The starting design is an 84-residue minibinder that sits with its second and fourth helices against a DUF7768 domain-containing protein from Gammaproteobacteria.

Target sequence: MQTKLIYVAGPYRGVTQEAIKLNIAVAKQVGKLVAQKGWMPVIPHLNTCEFELIAPELKDEFWLEGTMELMRRCWAVVLCPGWQNSSGTLAEIKEAKRLNLTVYETEHHVPKLEALWS

Starting binder: GKAYENITDEEVIEAYRRLVKNGLKPKDANPLYFAFAGLKDEASFQRVVARIRKEAAGLSPDLQKAVEYYIHLGAIYFYAYLAL

Predicted complex (target, then binder):
Amino acid sequence: MQTKLIYVAGPYRGVTQEAIKLNIAVAKQVGKLVAQKGWMPVIPHLNTCEFELIAPELKDEFWLEGTMELMRRCWAVVLCPGWQNSSGTLAEIKEAKRLNLTVYETEHHVPKLEALWS
Amino acid sequence: GKAYENITDEEVIEAYRRLVKNGLKPKDANPLYFAFAGLKDEASFQRVVARIRKEAAGLSPDLQKAVEYYIHLGAIYFYAYLAL
């Protein structure tokens, strides 16, 4: 059975450390919900968190292009709540549409993987 | 965080009312989501959801659907923060 990837796109940055932690937790929750439907979630919030602290010599462009490349390899994109106010997420939506990747505005609309396979 | 852990039922209801007053626009919803995140337990979450649904019963059917959408997204915030 082929595992299929869904990219979880959502706000990362925030005014406070608490806001950043909450954004990461929200992305993790969305990822859990799509995983429960059979998809492998690709969650850049978990993949690259704190790298700005331990590898500050790498510029933002390196991380942004890398996470964009992860998205390009996914079957679809699912959005976290609050995406409308995130410039990074809006840029990802633009690229996803250019590549004709399906964008689910909420995980609720993501189909169960088994429904597509059966 | 500490700022979100002190949210009372009434504070979530007030965030909901402000969102309704502003026309239920998605760009205005973040304060409601953050308020949901601050509820202390599932009992508080269920009480708040029930109150929101009761207040929303006077809205048009299309607006009631929008409220259910925001409740769903608020639940994502609540369960995300509860797990921290």
């Amino acid at each position: 059975m082929q595992t299929k990837l869904i990219y979880v796109a959502g706000p990362y940055r925030g005014v406070t450390q608490e806001a950043i932690k909450l954004n990461i937790a929200v992305a993790k929750q969305v990822g859990k919900l799509v995983a429960q439907k059979g998809w492998m979630p690709v969650i850049p919030h978990l993949n690259t968190c704190e790298f700005e602290l331990i590898a500050p010599e790498l510029k933002d462009e390196f991380w942004l292009e890398g996470t964009m490349e992860l998205m390009r390899r996914c079957w679809a994109v699912v959005l976290c709540p609050g995406w409308q106010n995130s410039s990074g997420t809006l840029a990802e939506i633009k690229e996803a549409k250019r590549l004709n990747l399906t964008v689910y505005e909420t995980e609720h609309h993501v189909p169960k993987l088994e429904a597509l396979w059966s | 965080g500490k700022a979100y852990e002190n949210i009372t039922d009434e504070e979530v209801i007030e965030a909901y009312r402000r969102l309704v007053k502003n026309g239920l626009k998605p760009k205005d919803a973040n304060p409601l989501y953050f308020a949901f995140a601050g509820l202390k337990d599932e009992a508080s979450f269920q009480r708040v959801v029930a109150r929101i649904r009761k207040e929303a019963a006077g809205l048009s059917p299309d607006l009631q659907k929008a409220v259910e959408y925001y409740i769903h997204l608020g639940a994502i915030y609540f369960y995300a923060y509860l797990a921290l």

On binder helix 4, Ile76, Tyr77 and Ala80 cover a target helix carrying Leu22, Ala25, Val26 and Gln29. Beside it, target Pro81 lies in a loop, surrounded by binder Tyr33, Leu73, Ile76 and Tyr77. Helix 2 also reaches target Gln84 and Asn85, while the binder's N-terminal loop lies by target Glu18. All structures here are predicted, and the effect of each mutation is likewise computed, not measured. Each step starts from the baseline, meaning the best design so far, and mutations always refer to the binder.

## Step 1: p.Gly1Ala

Gly1, at the tip of the N-terminal loop, only grazes target Glu18. The variant scores level with the baseline and is not kept. Ala1 finds no lasting contact, so the added methyl probably has nothing to work with.

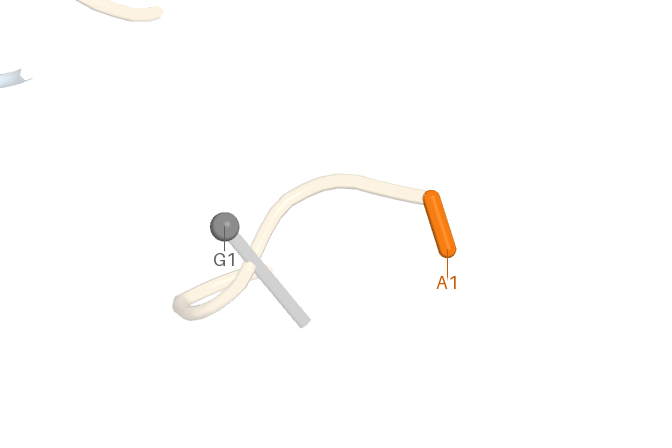
The p.Gly1Ala site with the old binder overlaid on the new pose, old residue gray and new orange; target residues, blue in close-ups, are too distant to draw. Each close-up shows one of several predicted models, with close polar atoms joined by dashes; the discussion ignores those that don't recur across predictions.

## Step 2: p.Lys27Ser + p.Leu73Val + p.Ala80Thr

Lys27 makes a backbone hydrogen bond to target Asn85, Leu73 rests on target Pro81, and Ala80 fits against target Ala25, Val26 and Gln29. Together the mutations score far below the baseline and are dropped. The binder can no longer be placed reliably, so there are no new contacts to read. Valine and threonine are beta-branched, which helices tend to dislike, and threonine may crowd the alanine's site, but no single mutation can be blamed.

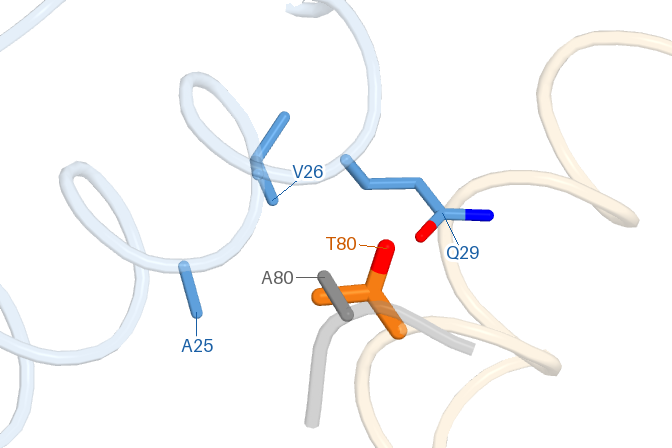
The p.Ala80Thr site with target Ala25, Val26 and Gln29.

## Step 3: p.Leu73Arg

Here Leu73, the helix 4 residue lying on target Pro81, changes alone. Arginine scores below the baseline, so leucine stays. Arg73 keeps the Pro81 contact and adds hydrogen bonds to target Thr106 and the backbone of target Cys80. Those bonds may not repay the cost of confining a long, charged side chain.

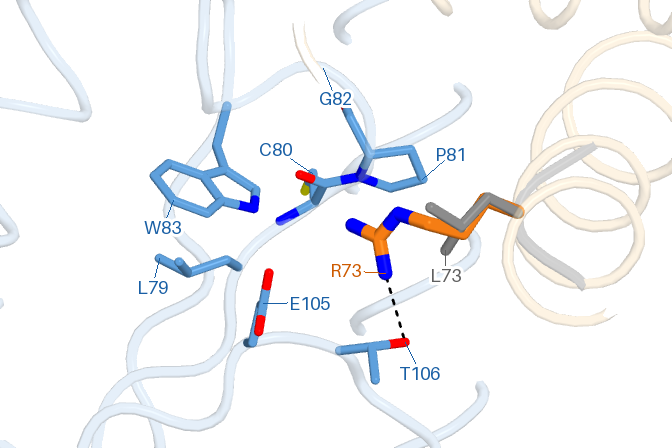
The p.Leu73Arg site with target residues including Cys80, Pro81 and Thr106.

## Step 4: p.Leu73His

The same leucine, with its nonpolar contact to target Pro81, now becomes histidine. This scores above the baseline and is carried forward. His73 lies against Pro81 and hydrogen-bonds to target Thr106. Elsewhere, binder Tyr4 gains contact with target Ala19, and binder Ile76 with target Glu107. A compact ring may let the surfaces settle together better. The hydrogen bond alone is an unlikely explanation, since arginine makes one too.

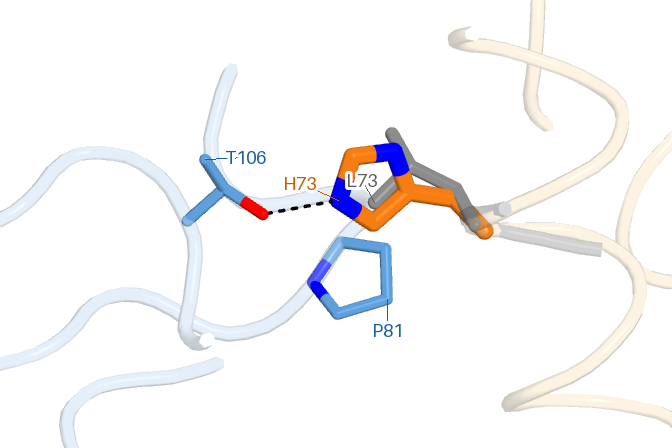
The p.Leu73His site with target Pro81 and Thr106.

## Step 5: p.His72Pro

Next door on helix 4, His72 hydrogen-bonds to target Glu107. With proline, the design scores above the baseline and replaces it. Pro72 gives up that bond and leans on target His108, while binder Ile76 picks up target Val30. Proline usually disturbs a helix, but here its rigid ring, or a small backbone adjustment, may improve the nonpolar fit.

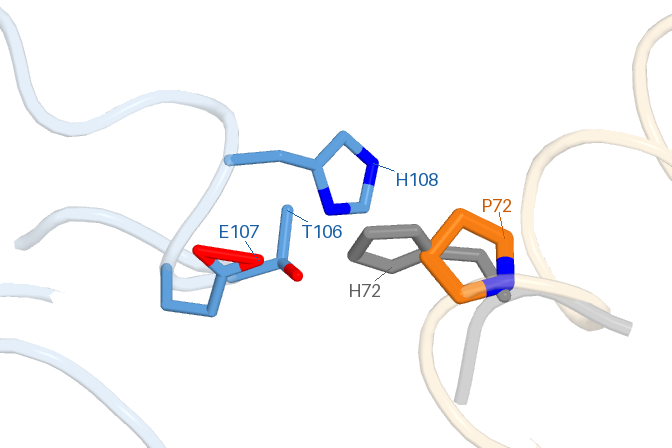
The p.His72Pro site with target Thr106, Glu107 and His108.

## Step 6: p.Lys2Asn + p.Phe34Asp + p.Tyr79His

Lys2 makes a backbone hydrogen bond to target Glu18, Phe34 on helix 2 touches target Leu22, and Tyr79 on helix 4 skims target Gln29. The combination scores above the baseline, and all three mutations are kept. Asn2 both hydrogen-bonds to and rests against Glu18, Asp34 hardly reaches Leu22, and His79 stays at the fringe of Gln29. These contacts do not clearly explain the gain, and the credit cannot be divided.

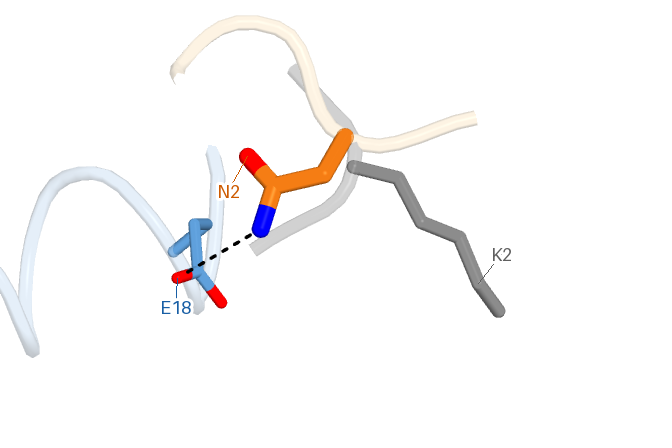
The p.Lys2Asn site with target Glu18.

## Step 7: p.Tyr77Trp

Tyr77 sits among target Leu22, Val26 and Pro81 and hydrogen-bonds to the Pro81 backbone. Tryptophan scores below the baseline and is discarded. Trp77 keeps the same partners and the hydrogen bond, so the contacts alone do not account for the drop. Perhaps the larger ring fits less comfortably between the target's helix and loop.

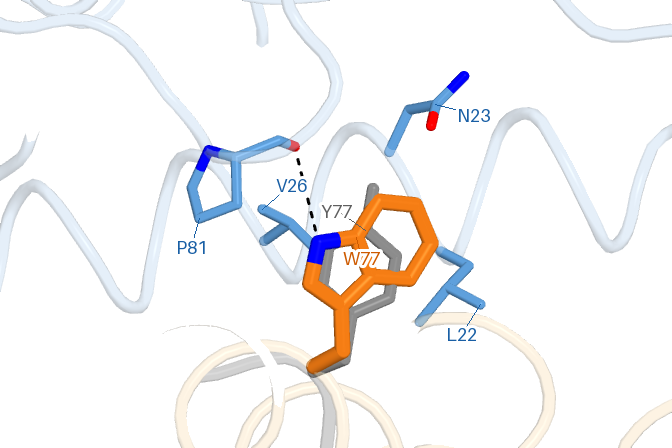
The p.Tyr77Trp site with target Leu22, Asn23, Val26 and Pro81.

## Step 8: p.Asn2Phe + p.Tyr4Glu + p.Tyr81Ser

Asn2 bonds to target Glu18, Tyr4 covers target Glu18, Ala19 and Leu22, and binder Tyr81 meets the same leucine from helix 4. The result is roughly a tie, and the baseline stands. Phe2 and Glu4 have no stable contact with the target, and Ser81 only brushes Leu22. Losing so much at no clear cost suggests that this edge of the interface contributes little.

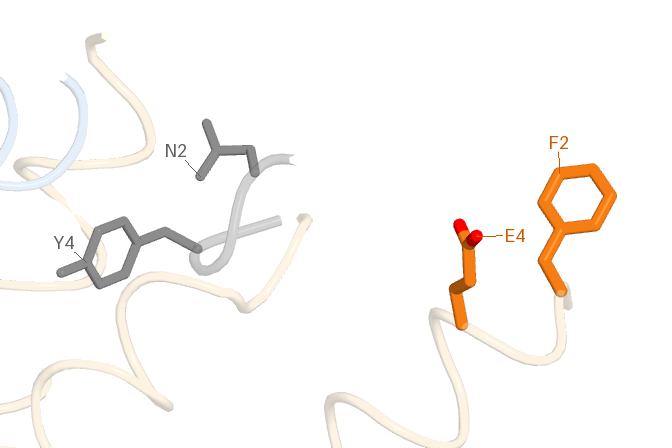
The p.Tyr4Glu and p.Asn2Phe sites, with the old binder overlaid on the new pose and no target residue near enough to draw.

## Step 9: p.Asn2Ser

Asn2, with its hydrogen bond and packing against target Glu18, now changes by itself. Serine scores about even with the baseline, so asparagine remains. Ser2 keeps the bond but loses the packing, consistent with a permissive loop position.

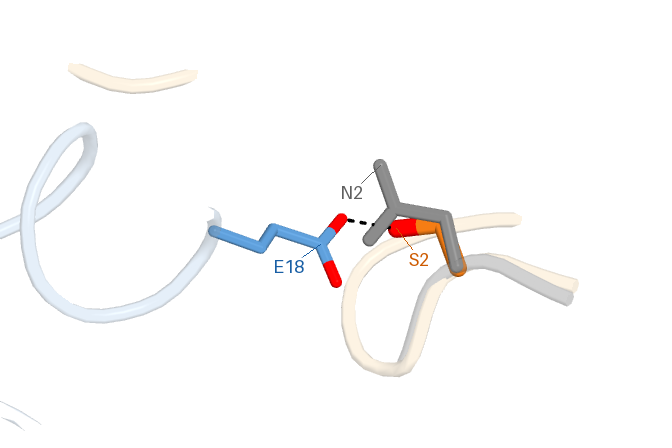
The p.Asn2Ser site with target Glu18.

## Step 10: p.His73Thr

In the baseline, His73 touches target Pro81 and Thr106 and hydrogen-bonds to the latter. Threonine lands far below the baseline and is rejected. Thr73 retains only Pro81. Binder Asn2 loses its bond to target Glu18 and Tyr4 leaves target Glu18 and Leu22, while binder His79 and Leu84 gain target Gln29 and Lys21, respectively. The binder appears to shift, possibly because a beta-branched residue directly after Pro72 strains the helix.

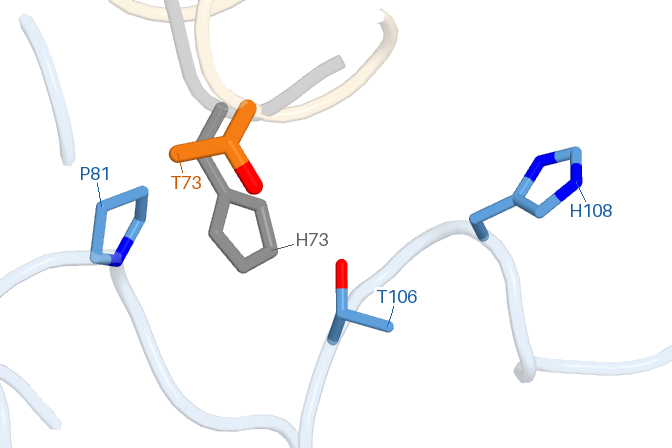
The p.His73Thr site with target Pro81, Thr106 and His108.

## Step 11: p.Pro26Ala

Pro26 on helix 2 rests against target Gln84. Alanine makes no appreciable difference, and the baseline is unchanged. Ala26 holds the same contact, so the proline ring seems dispensable. The bond from binder Asn2 to target Glu18 disappears without evident cost.

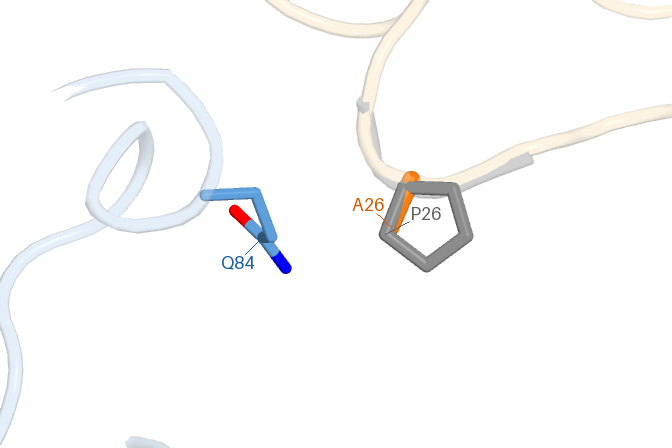
The p.Pro26Ala site with target Gln84.

## Step 12: p.Tyr4Phe + p.Pro26Asp + p.Tyr69Arg

Tyr4 lies over target Glu18, Ala19 and Leu22, Pro26 meets target Gln84, and Tyr69 on helix 4 lightly touches target Glu105, Thr106 and His108. This set scores far below the baseline and is not adopted. Phe4 and Asp26 keep their predecessors' partners, whereas Arg69 has no persistent contact. The new charges are likelier culprits than the conservative change at position 4, but this step cannot separate them.

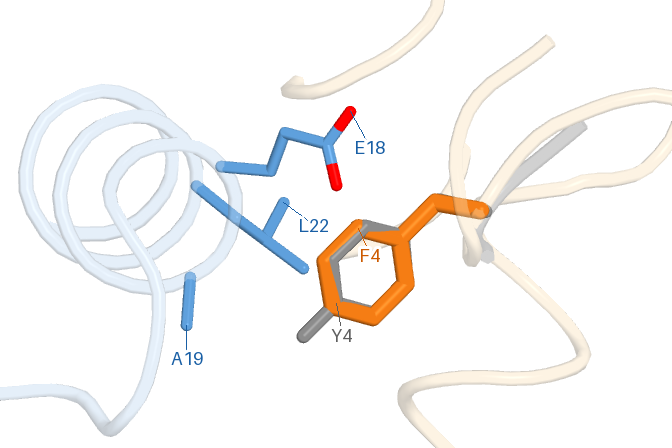
The p.Tyr4Phe site with target Glu18, Ala19 and Leu22.

## Step 13: p.Tyr33Arg

Tyr33 reaches from helix 2 onto target Pro81. Arginine puts the design far below the baseline, so tyrosine stays. Arg33 does not hold on to the target. Binder Asn2 and Tyr4 lose the same contacts as in step 10, and binder Leu84 gains target Lys21 and Leu22. Aromatic rings pack well against proline, and losing that pairing probably lets the binder slip.

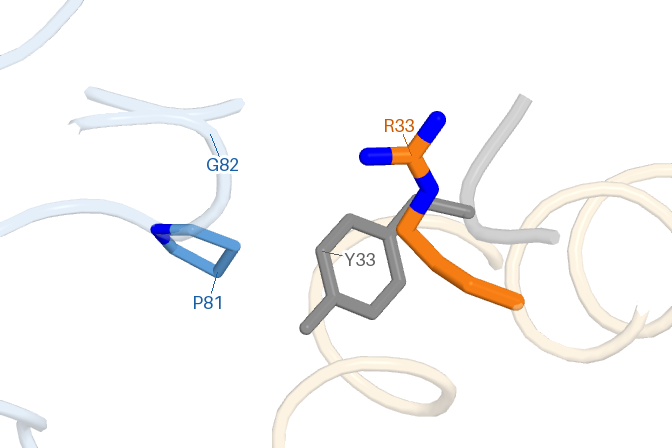
The p.Tyr33Arg site with target Pro81 and Gly82.

## Step 14: p.Tyr33Gly

This mutation removes the side chain that Tyr33 places on target Pro81. The variant also scores far below the baseline and is set aside. Gly33 has no lasting contact, and the surrounding changes resemble those with arginine, with binder His79 also gaining target Gln29. Glycine may loosen the helix, but similar results from such different replacements point to the missing tyrosine.

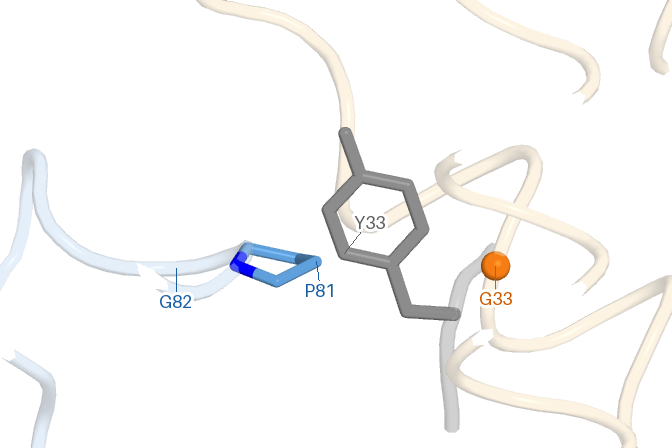
The p.Tyr33Gly site with target Pro81 and Gly82.

## Step 15: p.His73Ala

His73, which contacts target Pro81 and bonds to target Thr106, is trimmed to a methyl group. Alanine scores on a par with the baseline, which keeps histidine. Ala73 touches only Pro81, and binder Tyr33 gains target Gly82. The Thr106 bond therefore looks optional. Because alanine and threonine both lose it, threonine's large drop more likely reflects its shape or poor helix preference.

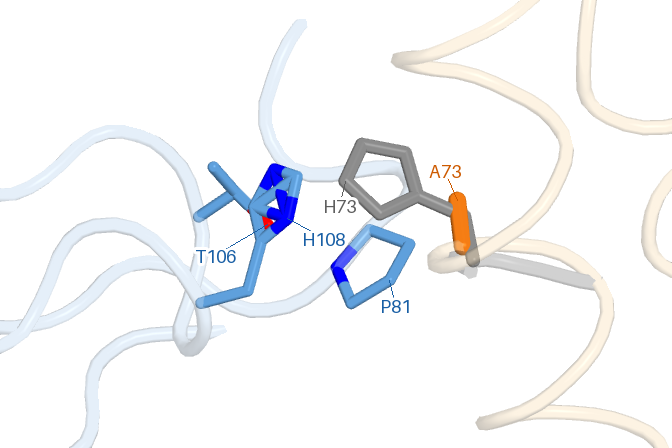
The p.His73Ala site with target Pro81, Thr106 and His108.

## Step 16: p.Asn2Thr + p.Tyr77Ile + p.Ala80Tyr

Asn2 bonds to target Glu18, Tyr77 bridges target Leu22, Val26 and Pro81, and Ala80 sits close against target Ala25 and Val26. The variant falls far below the baseline and is dropped. No dependable binding arrangement is predicted. Isoleucine cannot supply tyrosine's side-chain hydrogen bond, and tyrosine is probably too large for position 80. Either could matter, though neither is tested alone.

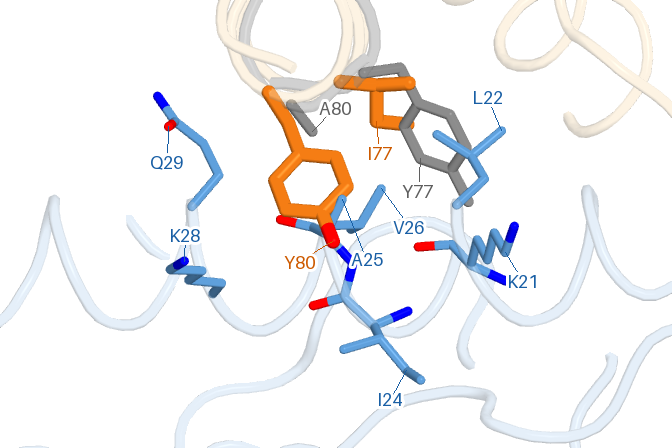
The p.Ala80Tyr and p.Tyr77Ile sites overlaid on the earlier design's pose, with target residues including Leu22, Ala25, Val26 and Gln29.

## Step 17: p.Tyr69Phe

Tyr69 has only glancing contact with target Glu105, Thr106 and His108. Without its hydroxyl the design scores much like the baseline, and the mutation is not kept. Phe69 settles against Glu105 and Thr106, while binder Asn2 loses its bond to target Glu18. The hydroxyl seems unnecessary, and the closer packing brings no net gain.

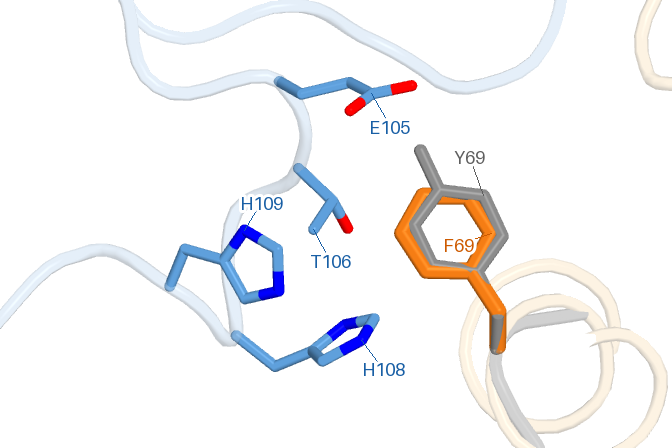
The p.Tyr69Phe site with target Glu105, Thr106, His108 and His109.

## The best design and what the predictions favor

The best design is the baseline set in step 6, carrying p.Lys2Asn + p.Phe34Asp + p.His72Pro + p.Leu73His + p.Tyr79His. It scores far above the start and its interface is confidently predicted, though whether it really binds is unknown.

Final binder: GNAYENITDEEVIEAYRRLVKNGLKPKDANPLYDAFAGLKDEASFQRVVARIRKEAAGLSPDLQKAVEYYIPHGAIYFHAYLAL

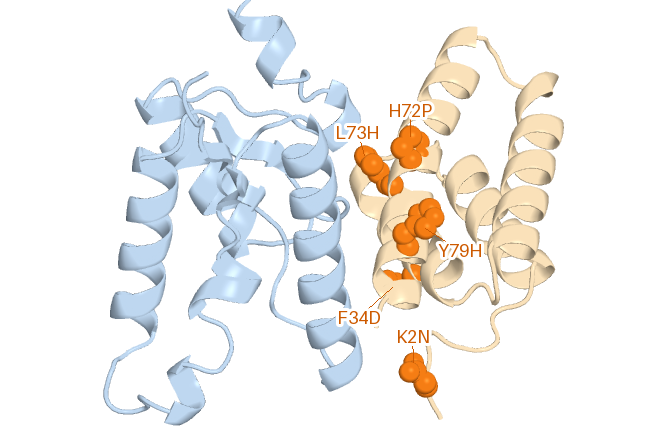
The whole final complex, target pale blue and binder pale orange, with side chains that differ from the start as orange spheres.

The predictions favor a binder that surrounds target Pro81 and covers the neighboring nonpolar helix face. Binder Tyr33 has the clearest support, probably for its ring against the proline. Position 77 prefers tyrosine to tryptophan for spanning target Leu22, Val26 and Pro81 while bonding to the Pro81 backbone. Binder Ile76 covers target Gln29, Val30, Leu33 and Pro81, and binder Lys27 and Asn30 hydrogen-bond to target Asn85, but no step isolates their contributions.

On helix 4, the predictions favor proline at 72 and histidine or alanine at 73. Position 80 probably needs to stay small against target Ala25 and Val26, although that evidence comes only from combined mutations. The binder's N-terminal loop and Tyr81 appear forgiving, and alanine at 26 and phenylalanine at 69 are tolerated.

The changes to avoid, by these predictions, are removing the ring at 33, enlarging it at 77, and putting arginine or threonine at 73. More tentatively, avoid adding bulk at 80 or introducing aspartate at 26 together with arginine at 69.